Substitutions in a minibinder against a Flavobacterium DUF4294 domain-containing protein

A tryptophan marked the binding site on the target, a DUF4294 domain-containing protein from Flavobacterium, in a largely helical surface rich in nonpolar side chains. All structures and effects described here came from computational prediction, and real binding may differ.

Target sequence: MEKGESFFIATQILVKLIHRQTGITTFKLIKDLKSGWKAWWSNNAASLYDIDLKAEYDPFKELDDFYIEGMLVKAFREGKLQRQDPAKPIDLAELSATWKERLNKSRKAREEKAAKEKAALEENK

Starting binder sequence: DPEDDLVALVAIAAAIVNARNKPSREERREAFRSARRLALDLVGDDDEDLVEFLDAARRWVFGDDDD

This is the structural model for those sequences.
């Protein structure tokens, strides 16, 4: 991982985890909260310009958030991190089933597209 | 190893959020010290971008005192 990527990735994960733990985006927290949060983001604004402060954590919608939730659950189970429950409860069985179905559909769609492209190439010979 | 790097960054970010959520400044200080140690153990102290991230995170965890 490139060093500059570590800072941006860690910060984007932090924004996601703030929403996971509070139910409130970093943007809303900055808007509604004490001057310390505003000062922090202002002092680092140039380094954080590309970070989406309005980003929400939703492992049912975002594949990246699904992976993050899996990493957290594993770390909590192994005792590597103090357990932190999300503000909006997550049913892990439902989460896993949802993504299993989506990934199966995506694989089938890629296979069908590849077959159609191969058949089209054969017609042009 | 890219997967281990991502797992480390997630763990570090989670530890920082935990530290910010502590109810007292003393508890925040102890928890942030632990989060920083975790980060340095997982990534090392020669990653300048991580060190910069931790410095910014420290300012967030403790915030500004009201002047």
């Amino acid at each position: 991982m490139e060093k500059g990527e570590s800072f941006f990735i860690a910060t984007q994960i932090l924004v996601k985890l703030i929403h996971r733990q509070t139910g409130i985006t970093t943007f809303k927290l900055i808007k509604d909260l004490k001057s310390g949060w505003k000062a922090w983001w202002s002092n680092n604004a140039a380094s954080l310009y590309d970070i989406d402060l309005k980003a929400e954590y939703d492992p049912f919608k975002e594949l990246d958030d699904f992976y993050i939730e899996g990493m957290l659950v594993k770390a909590f189970r192994e005792g590597k991190l103090q357990r932190q429950d999300p503000a909006k409860p997550i049913d892990l069985a439902e989460l896993s089933a949802t993504w299993k179905e989506r990934l199966n559909k995506s694989r089938k769609a890629r296979e069908e597209k590849a077959a159609k492209e191969k058949a089209a190439l054969e017609e042009n010979k | 190893d890219p997967e281990d790097d991502l797992v480390a960054l997630v763990a570090i970010a989670a530890a920082i959020v935990n530290a910010r959520n502590k109810p007292s400044r003393e508890e925040r200080r102890e928890a942030f010290r632990s989060a920083r140690r975790l980060a340095l153990d997982l990534v090392g102290d020669d990653d300048e971008d991580l060190v910069e991230f931790l410095d910014a995170a420290r300012r967030w965890v403790f915030g500004d005192d009201d002047d």

The 67-residue binder initially laid helix 1 across target I9, I13, L14, L17 and M71, and helix 3 along target F7, W37 and W40. Each variant carried substitutions in the binder and was compared with the reference, the best design up to that point.

Variant 1. Under V10M, binding to the target was predicted to be worse. Binder V10, in helix 1, had nestled among target I13, I68, M71 and L72, whereas the variant could not be placed reliably. Methionine is also nonpolar but longer, suggesting that the pocket favored a compact side chain.

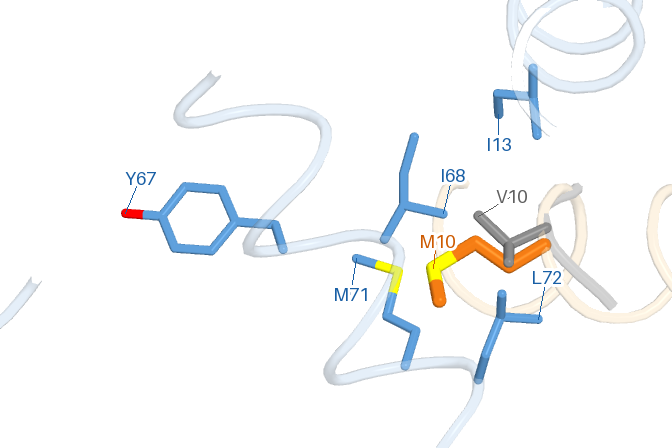
V10M overlaid on the earlier pose near target I13, I68, M71 and L72, with the old side chain gray, the new one orange and target residues blue. These views use one predicted model apiece and draw its polar contacts as dashes; the text counts only contacts that most of the models share.

Variant 2. The binder bearing F53N underperformed the reference in the prediction. The ring of binder F53, in helix 3, had covered target F7, A10, T11 and L14. No dependable binding mode emerged with asparagine, which was probably too small and polar for this patch.

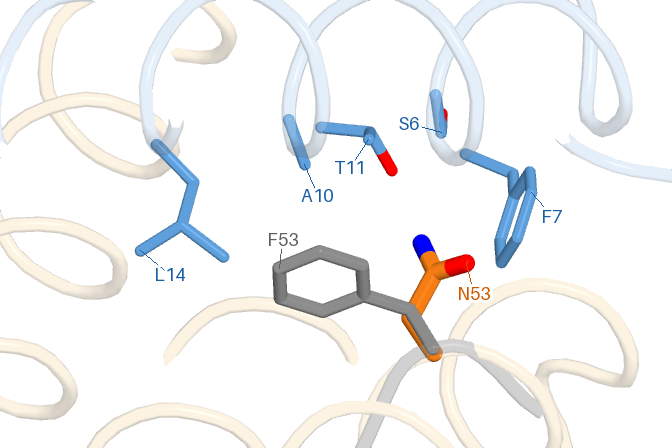
F53N overlaid on the earlier pose near target F7, A10, T11 and L14.

Variant 3. After D5E and F53M, the predicted affinity was lower. Binder D5, in helix 1, had rested against target M1, and the variant's position was uncertain. Glutamate preserved the charge, so replacing the broad F53 ring with flexible methionine was the likelier cause, although neither change was tested alone.

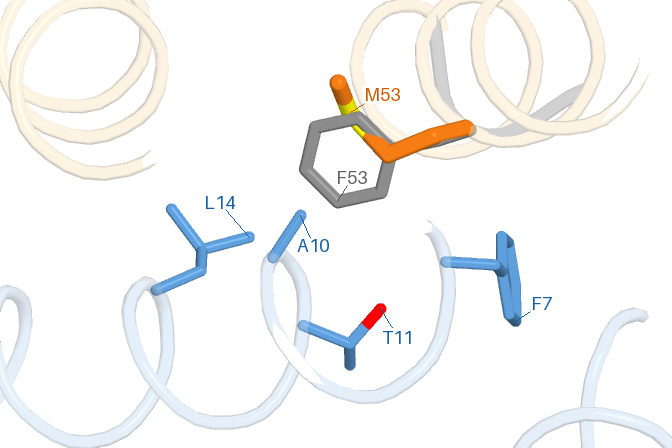
F53M overlaid on the earlier pose near target F7, A10, T11 and L14.

Variant 4. Under V17L, K22G and A56N, modelled binding was weaker. Binder V17 had met target L17 and Q21, the loop residue K22 had grazed target Q82, and A56 had lain against target W40. No trustworthy complex remained to distinguish among added bulk, a looser loop and a polar amide beside the tryptophan.

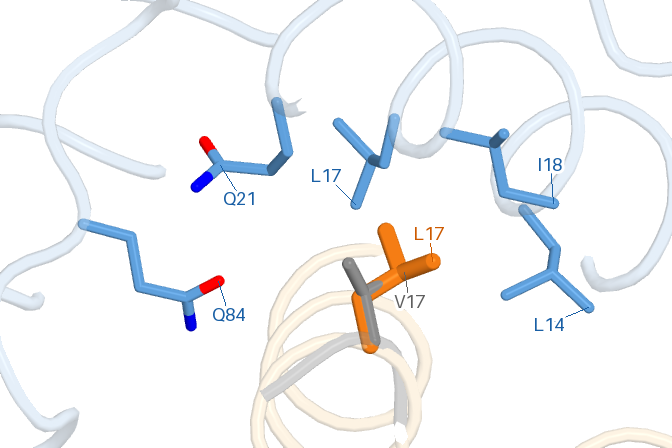
V17L overlaid on the earlier pose near target L14, L17, I18 and Q21.

Variant 5. The binder bearing L6K and N18A was predicted to perform much like the reference, which was retained. In helix 1, position 6 gave up its packing on target M71 and only brushed target D64. Alanine at position 18 still touched target Q84 but could not hydrogen-bond to target Q82. Neither lost interaction appeared essential.

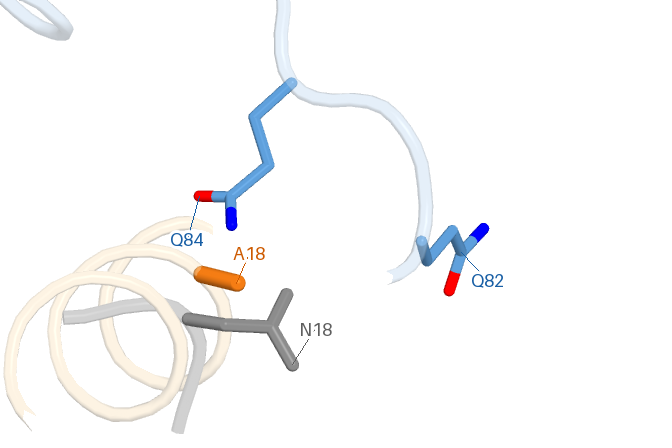
N18A with target Q82 and Q84.

Variant 6. After V10E, N18S and W60F, the computed affinity was lower, with no well-defined placement. Burying a carboxylate in the nonpolar pocket of binder V10 would be costly, and phenylalanine offered less surface than binder W60 had presented to target I18 and W37. Either seemed a likelier cause than shortening N18, whose hydrogen bond had appeared dispensable.

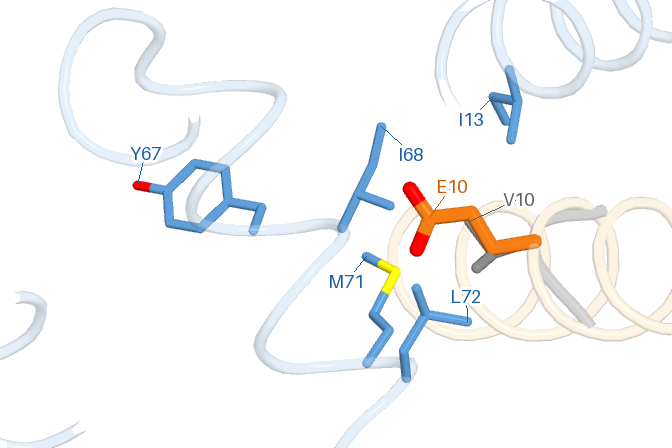
V10E overlaid on the earlier pose near target I13, I68, M71 and L72.

Variant 7. Under D5K, binding was predicted to be far better, and this design became the reference. Position 5 exchanged its contact with target M1 for a hydrogen bond to target S6. Binder D49 left target K3, packed against target S6 and hydrogen-bonded to the backbone of target E5, while binder E52 reached target F7. The long, positively charged side chain may have helped the acidic binder settle against the target's N-terminal segment.

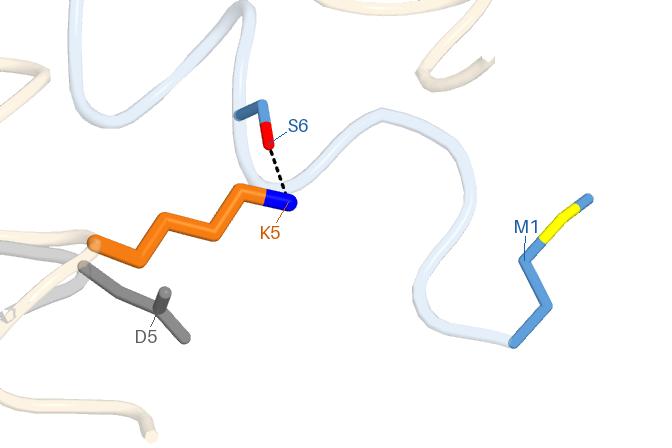
D5K with target M1 and S6.

Variant 8. The binder bearing L9Q and E52R fell far short of the reference in the prediction, and its orientation was unresolved. Binder L9, in helix 1, had contacted target I9, and E52, in helix 3, target F7. A polar group at the former contact or a charge reversal near target K3 could have been responsible.

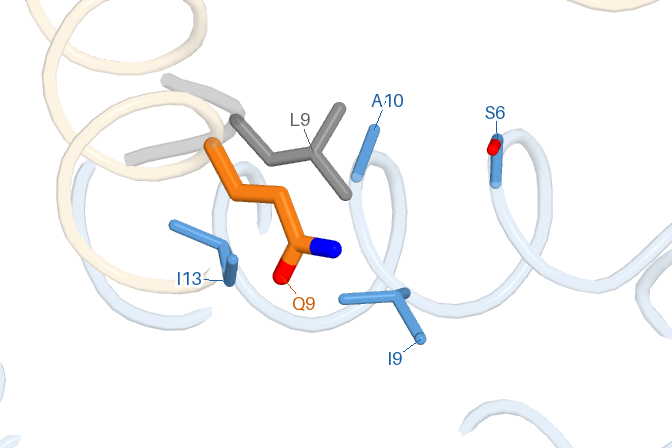
L9Q overlaid on the earlier pose near target S6, I9, A10 and I13.

Variant 9. After A11L, E52R and A57S, the expected affinity was much lower, and no reliable complex formed. Binder A11 had touched target L81, A57 had skimmed target W40, and E52 had adjoined target F7. The recurrence of E52R cast suspicion on the charge reversal without isolating it.

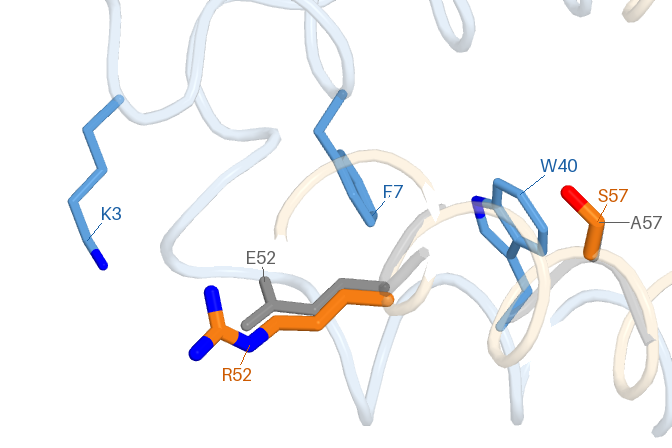
E52R and A57S overlaid on the earlier pose near target K3, F7 and W40.

Variant 10. Under D47T and E52D, predicted binding was far worse, with no convincing arrangement of the chains. The binder loop residue D47 had hydrogen-bonded to target S6. Aspartate kept the charge at position 52 but had less reach toward target F7, so side-chain length may have mattered, as may the altered loop.

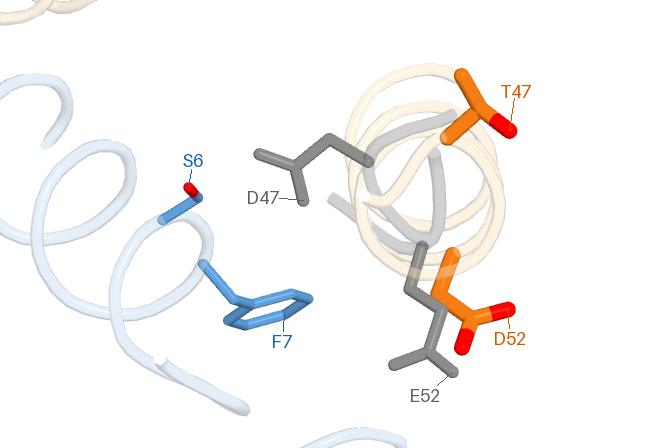
E52D and D47T overlaid on the earlier pose near target S6 and F7.

Variant 11. The binder bearing L9Q and L38A was computed to perform much worse than the reference and could not be positioned with confidence. Binder L38, in helix 2, had made only marginal contact with target L81, although it may have supported the fold. A further setback with L9Q suggested that the contact with target I9 favored a nonpolar residue.

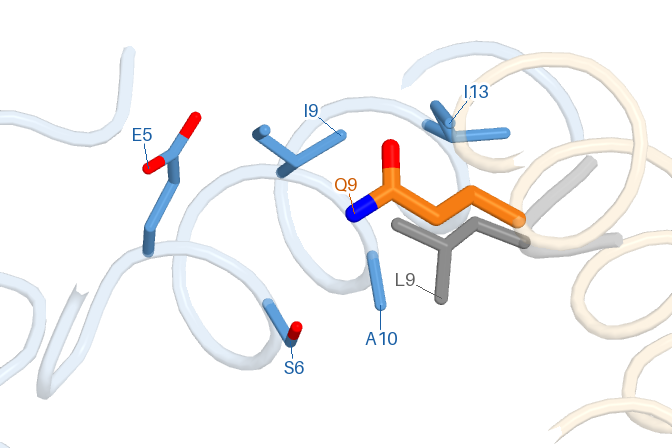
L9Q overlaid on the earlier pose near target S6, I9, A10 and I13.

Variant 12. After V7E and A11L, the predicted affinity was higher, and both substitutions were carried forward. In helix 1, glutamate kept valine's packing on target M71, while leucine extended the contact at position 11 from target L81 to target A75. Binder V17 also gained target L14. Fuller nonpolar coverage plausibly helped, although credit belonged to the pair. Evidently A11L had not by itself doomed variant 9.

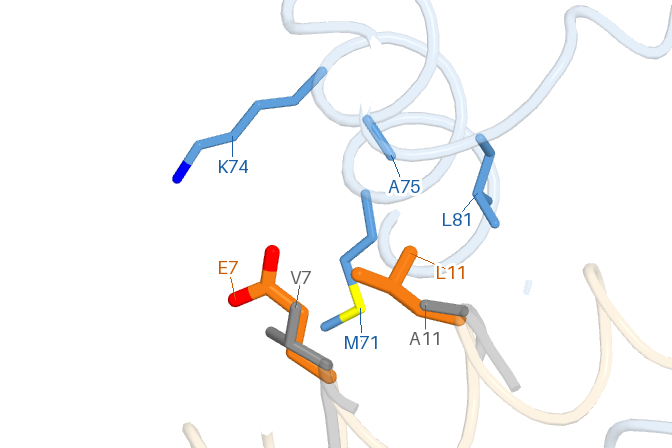
A11L and V7E with target M71, K74, A75 and L81.

Variant 13. Under V51R, A56L and A57S, all in helix 3, modelled binding improved, giving a new reference. Binder A56 had by then been resting on target F7. Leucine added target W40, N44 and L48, with a backbone hydrogen bond to that tryptophan, and probably filled a hollow that alanine left open. Position 51 stayed without persistent contacts, and position 57 shifted from grazing target W40 to grazing target L14.

Elsewhere, binder R59 hydrogen-bonded to target N44 and binder L9 gained target S6 and A10. Binder A13, V17 and D47 lost target I13, L14 and S6, respectively. The substitutions' individual contributions were not separated.

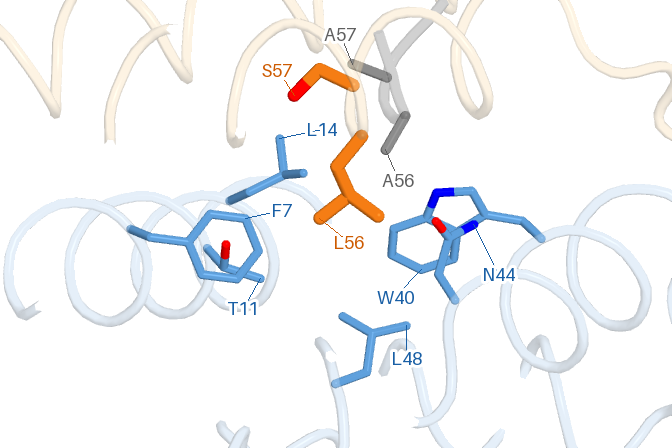
A56L and A57S with target F7, L14, W40, N44 and L48.

Variant 14. The binder bearing V17A underperformed the reference in the prediction. Alanine formed a backbone hydrogen bond to target Q21 but lost valine's packing on that residue and on target L17. New contacts of binder A13 with target I13 and binder N21 with target Q21 apparently did not compensate for the missing methyl groups.

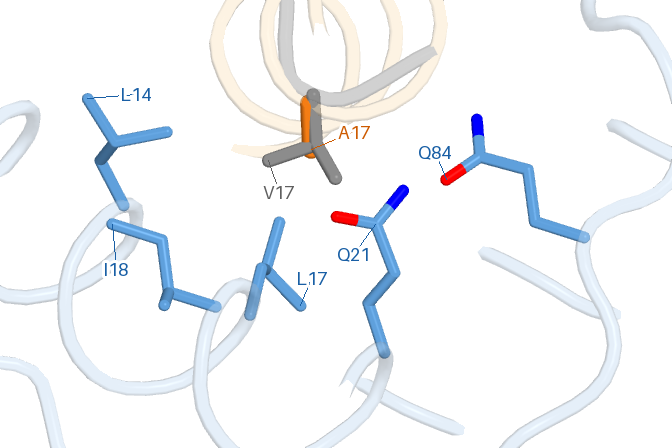
V17A with target L14, L17, I18 and Q21.

Variant 15. After L6F and F53K, the computed affinity was far lower. Phenylalanine at position 6 kept target M71 and added target I9, I13 and I68. Lysine at position 53 retained target F7 and T11 but lost target A10 and L14. Binder L9 and D49 both lost target S6, and L9 also lost target A10. As in variants 2 and 3, removing the F53 ring was a plausible cause, although crowding by the new phenylalanine was not excluded.

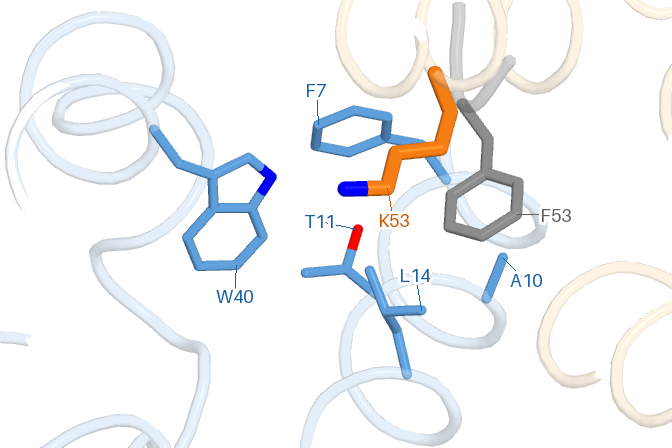
F53K with target F7, A10, T11 and L14.

Variant 16. Under D65E, predicted binding was essentially unaffected, and the reference stood. Binder D65, in the C-terminal tail, had made a backbone hydrogen bond to target S35, whereas glutamate held no lasting contact. This peripheral bond probably contributed little.

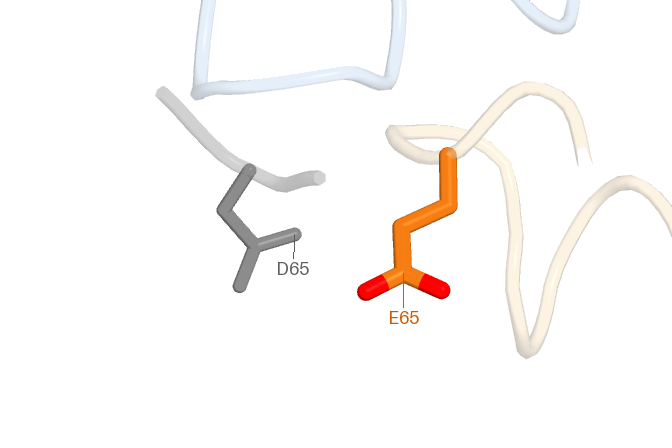
D65E with the old binder overlaid on the new pose and no target residue close enough to be drawn.

Variant 17. The binder bearing A14H, N18V and D65E performed about like the reference in the prediction and was not adopted. Histidine packed against target L72, F76, L81 and Q84, in place of alanine's backbone hydrogen bond to target Q84. Valine kept asparagine's packing on target Q82 and Q84, and glutamate only brushed target S35 and G36. The contacts did not explain why the broader packing brought no gain.

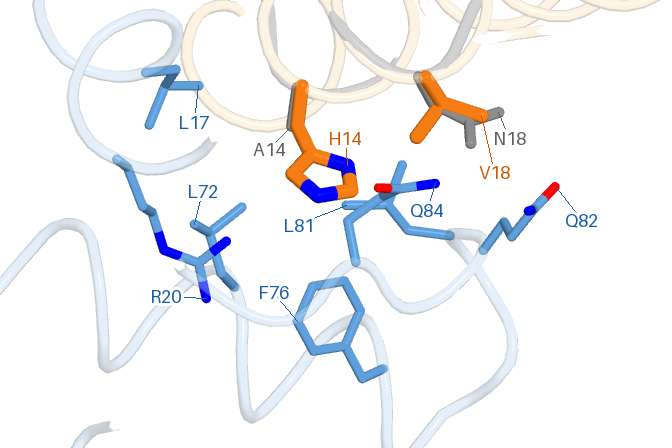
A14H and N18V with target L72, F76, L81, Q82 and Q84.

Variant 18. After L9N and A13F, the predicted affinity was much lower. Asparagine kept target A10 but lost target S6 and I9. At position 13, phenylalanine added target A10 and I13 to alanine's contact with target L14. Binder V17 gained target I18, but K5 lost its hydrogen bond to target S6, and D49 its packing on target G4 and S6. The polar residue at position 9, the bulky ring or both may have loosened the hold on the target's N-terminal segment.

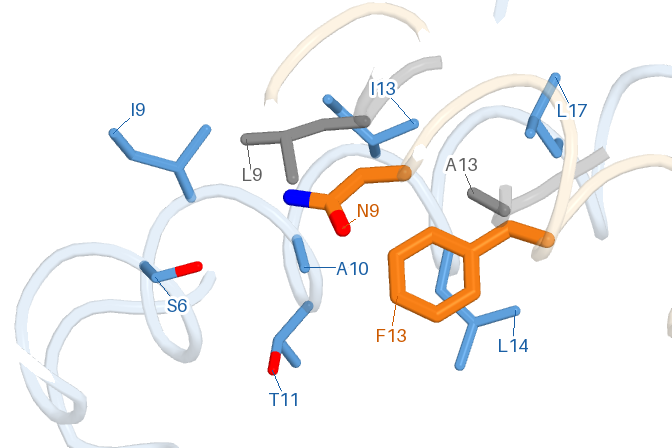
A13F and L9N with target S6, I9, A10, I13 and L14.

The best design overall was variant 13, carrying D5K, V7E, A11L, V51R, A56L and A57S. It was predicted to bind far better than the starting binder, with a confidently modelled interface.

Final binder sequence: DPEDKLEALVLIAAAIVNARNKPSREERREAFRSARRLALDLVGDDDEDLREFLDLSRRWVFGDDDD

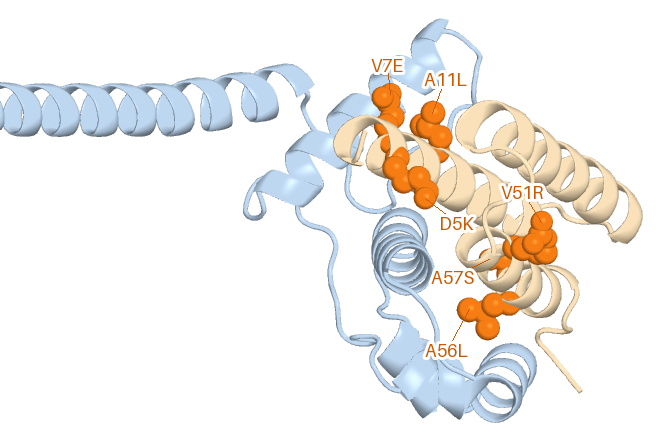
The final complex, with the target pale blue, the binder pale orange and side chains differing from the start as orange spheres.

The predictions favored a closely fitted nonpolar center. Binder position 10 suited a compact valine among target I13, I68, M71 and L72, position 17 a valine against target L17 and Q21, and position 53 an aromatic ring across target F7, A10, T11 and L14. Leucines at binder positions 9, 11 and 56 covered target I9, L81 and W40, respectively, although their roles were inferred from combined substitutions. Binder W60 completed the surface against target L14, I18, W37 and W40.

At the rim, the predictions most clearly favored lysine over aspartate at binder position 5, bonded to target S6. They also supported keeping binder E52, which finally formed a salt bridge with target K3. Binder positions 6, 14, 18 and 65 appeared more permissive. The changes to avoid, by these predictions, were a longer or charged residue at binder position 10, a smaller one at 17 and loss of the ring at 53. Polar residues at 9, replacement of E52 and a bulky ring at 13 were also suspect, though none was tested alone.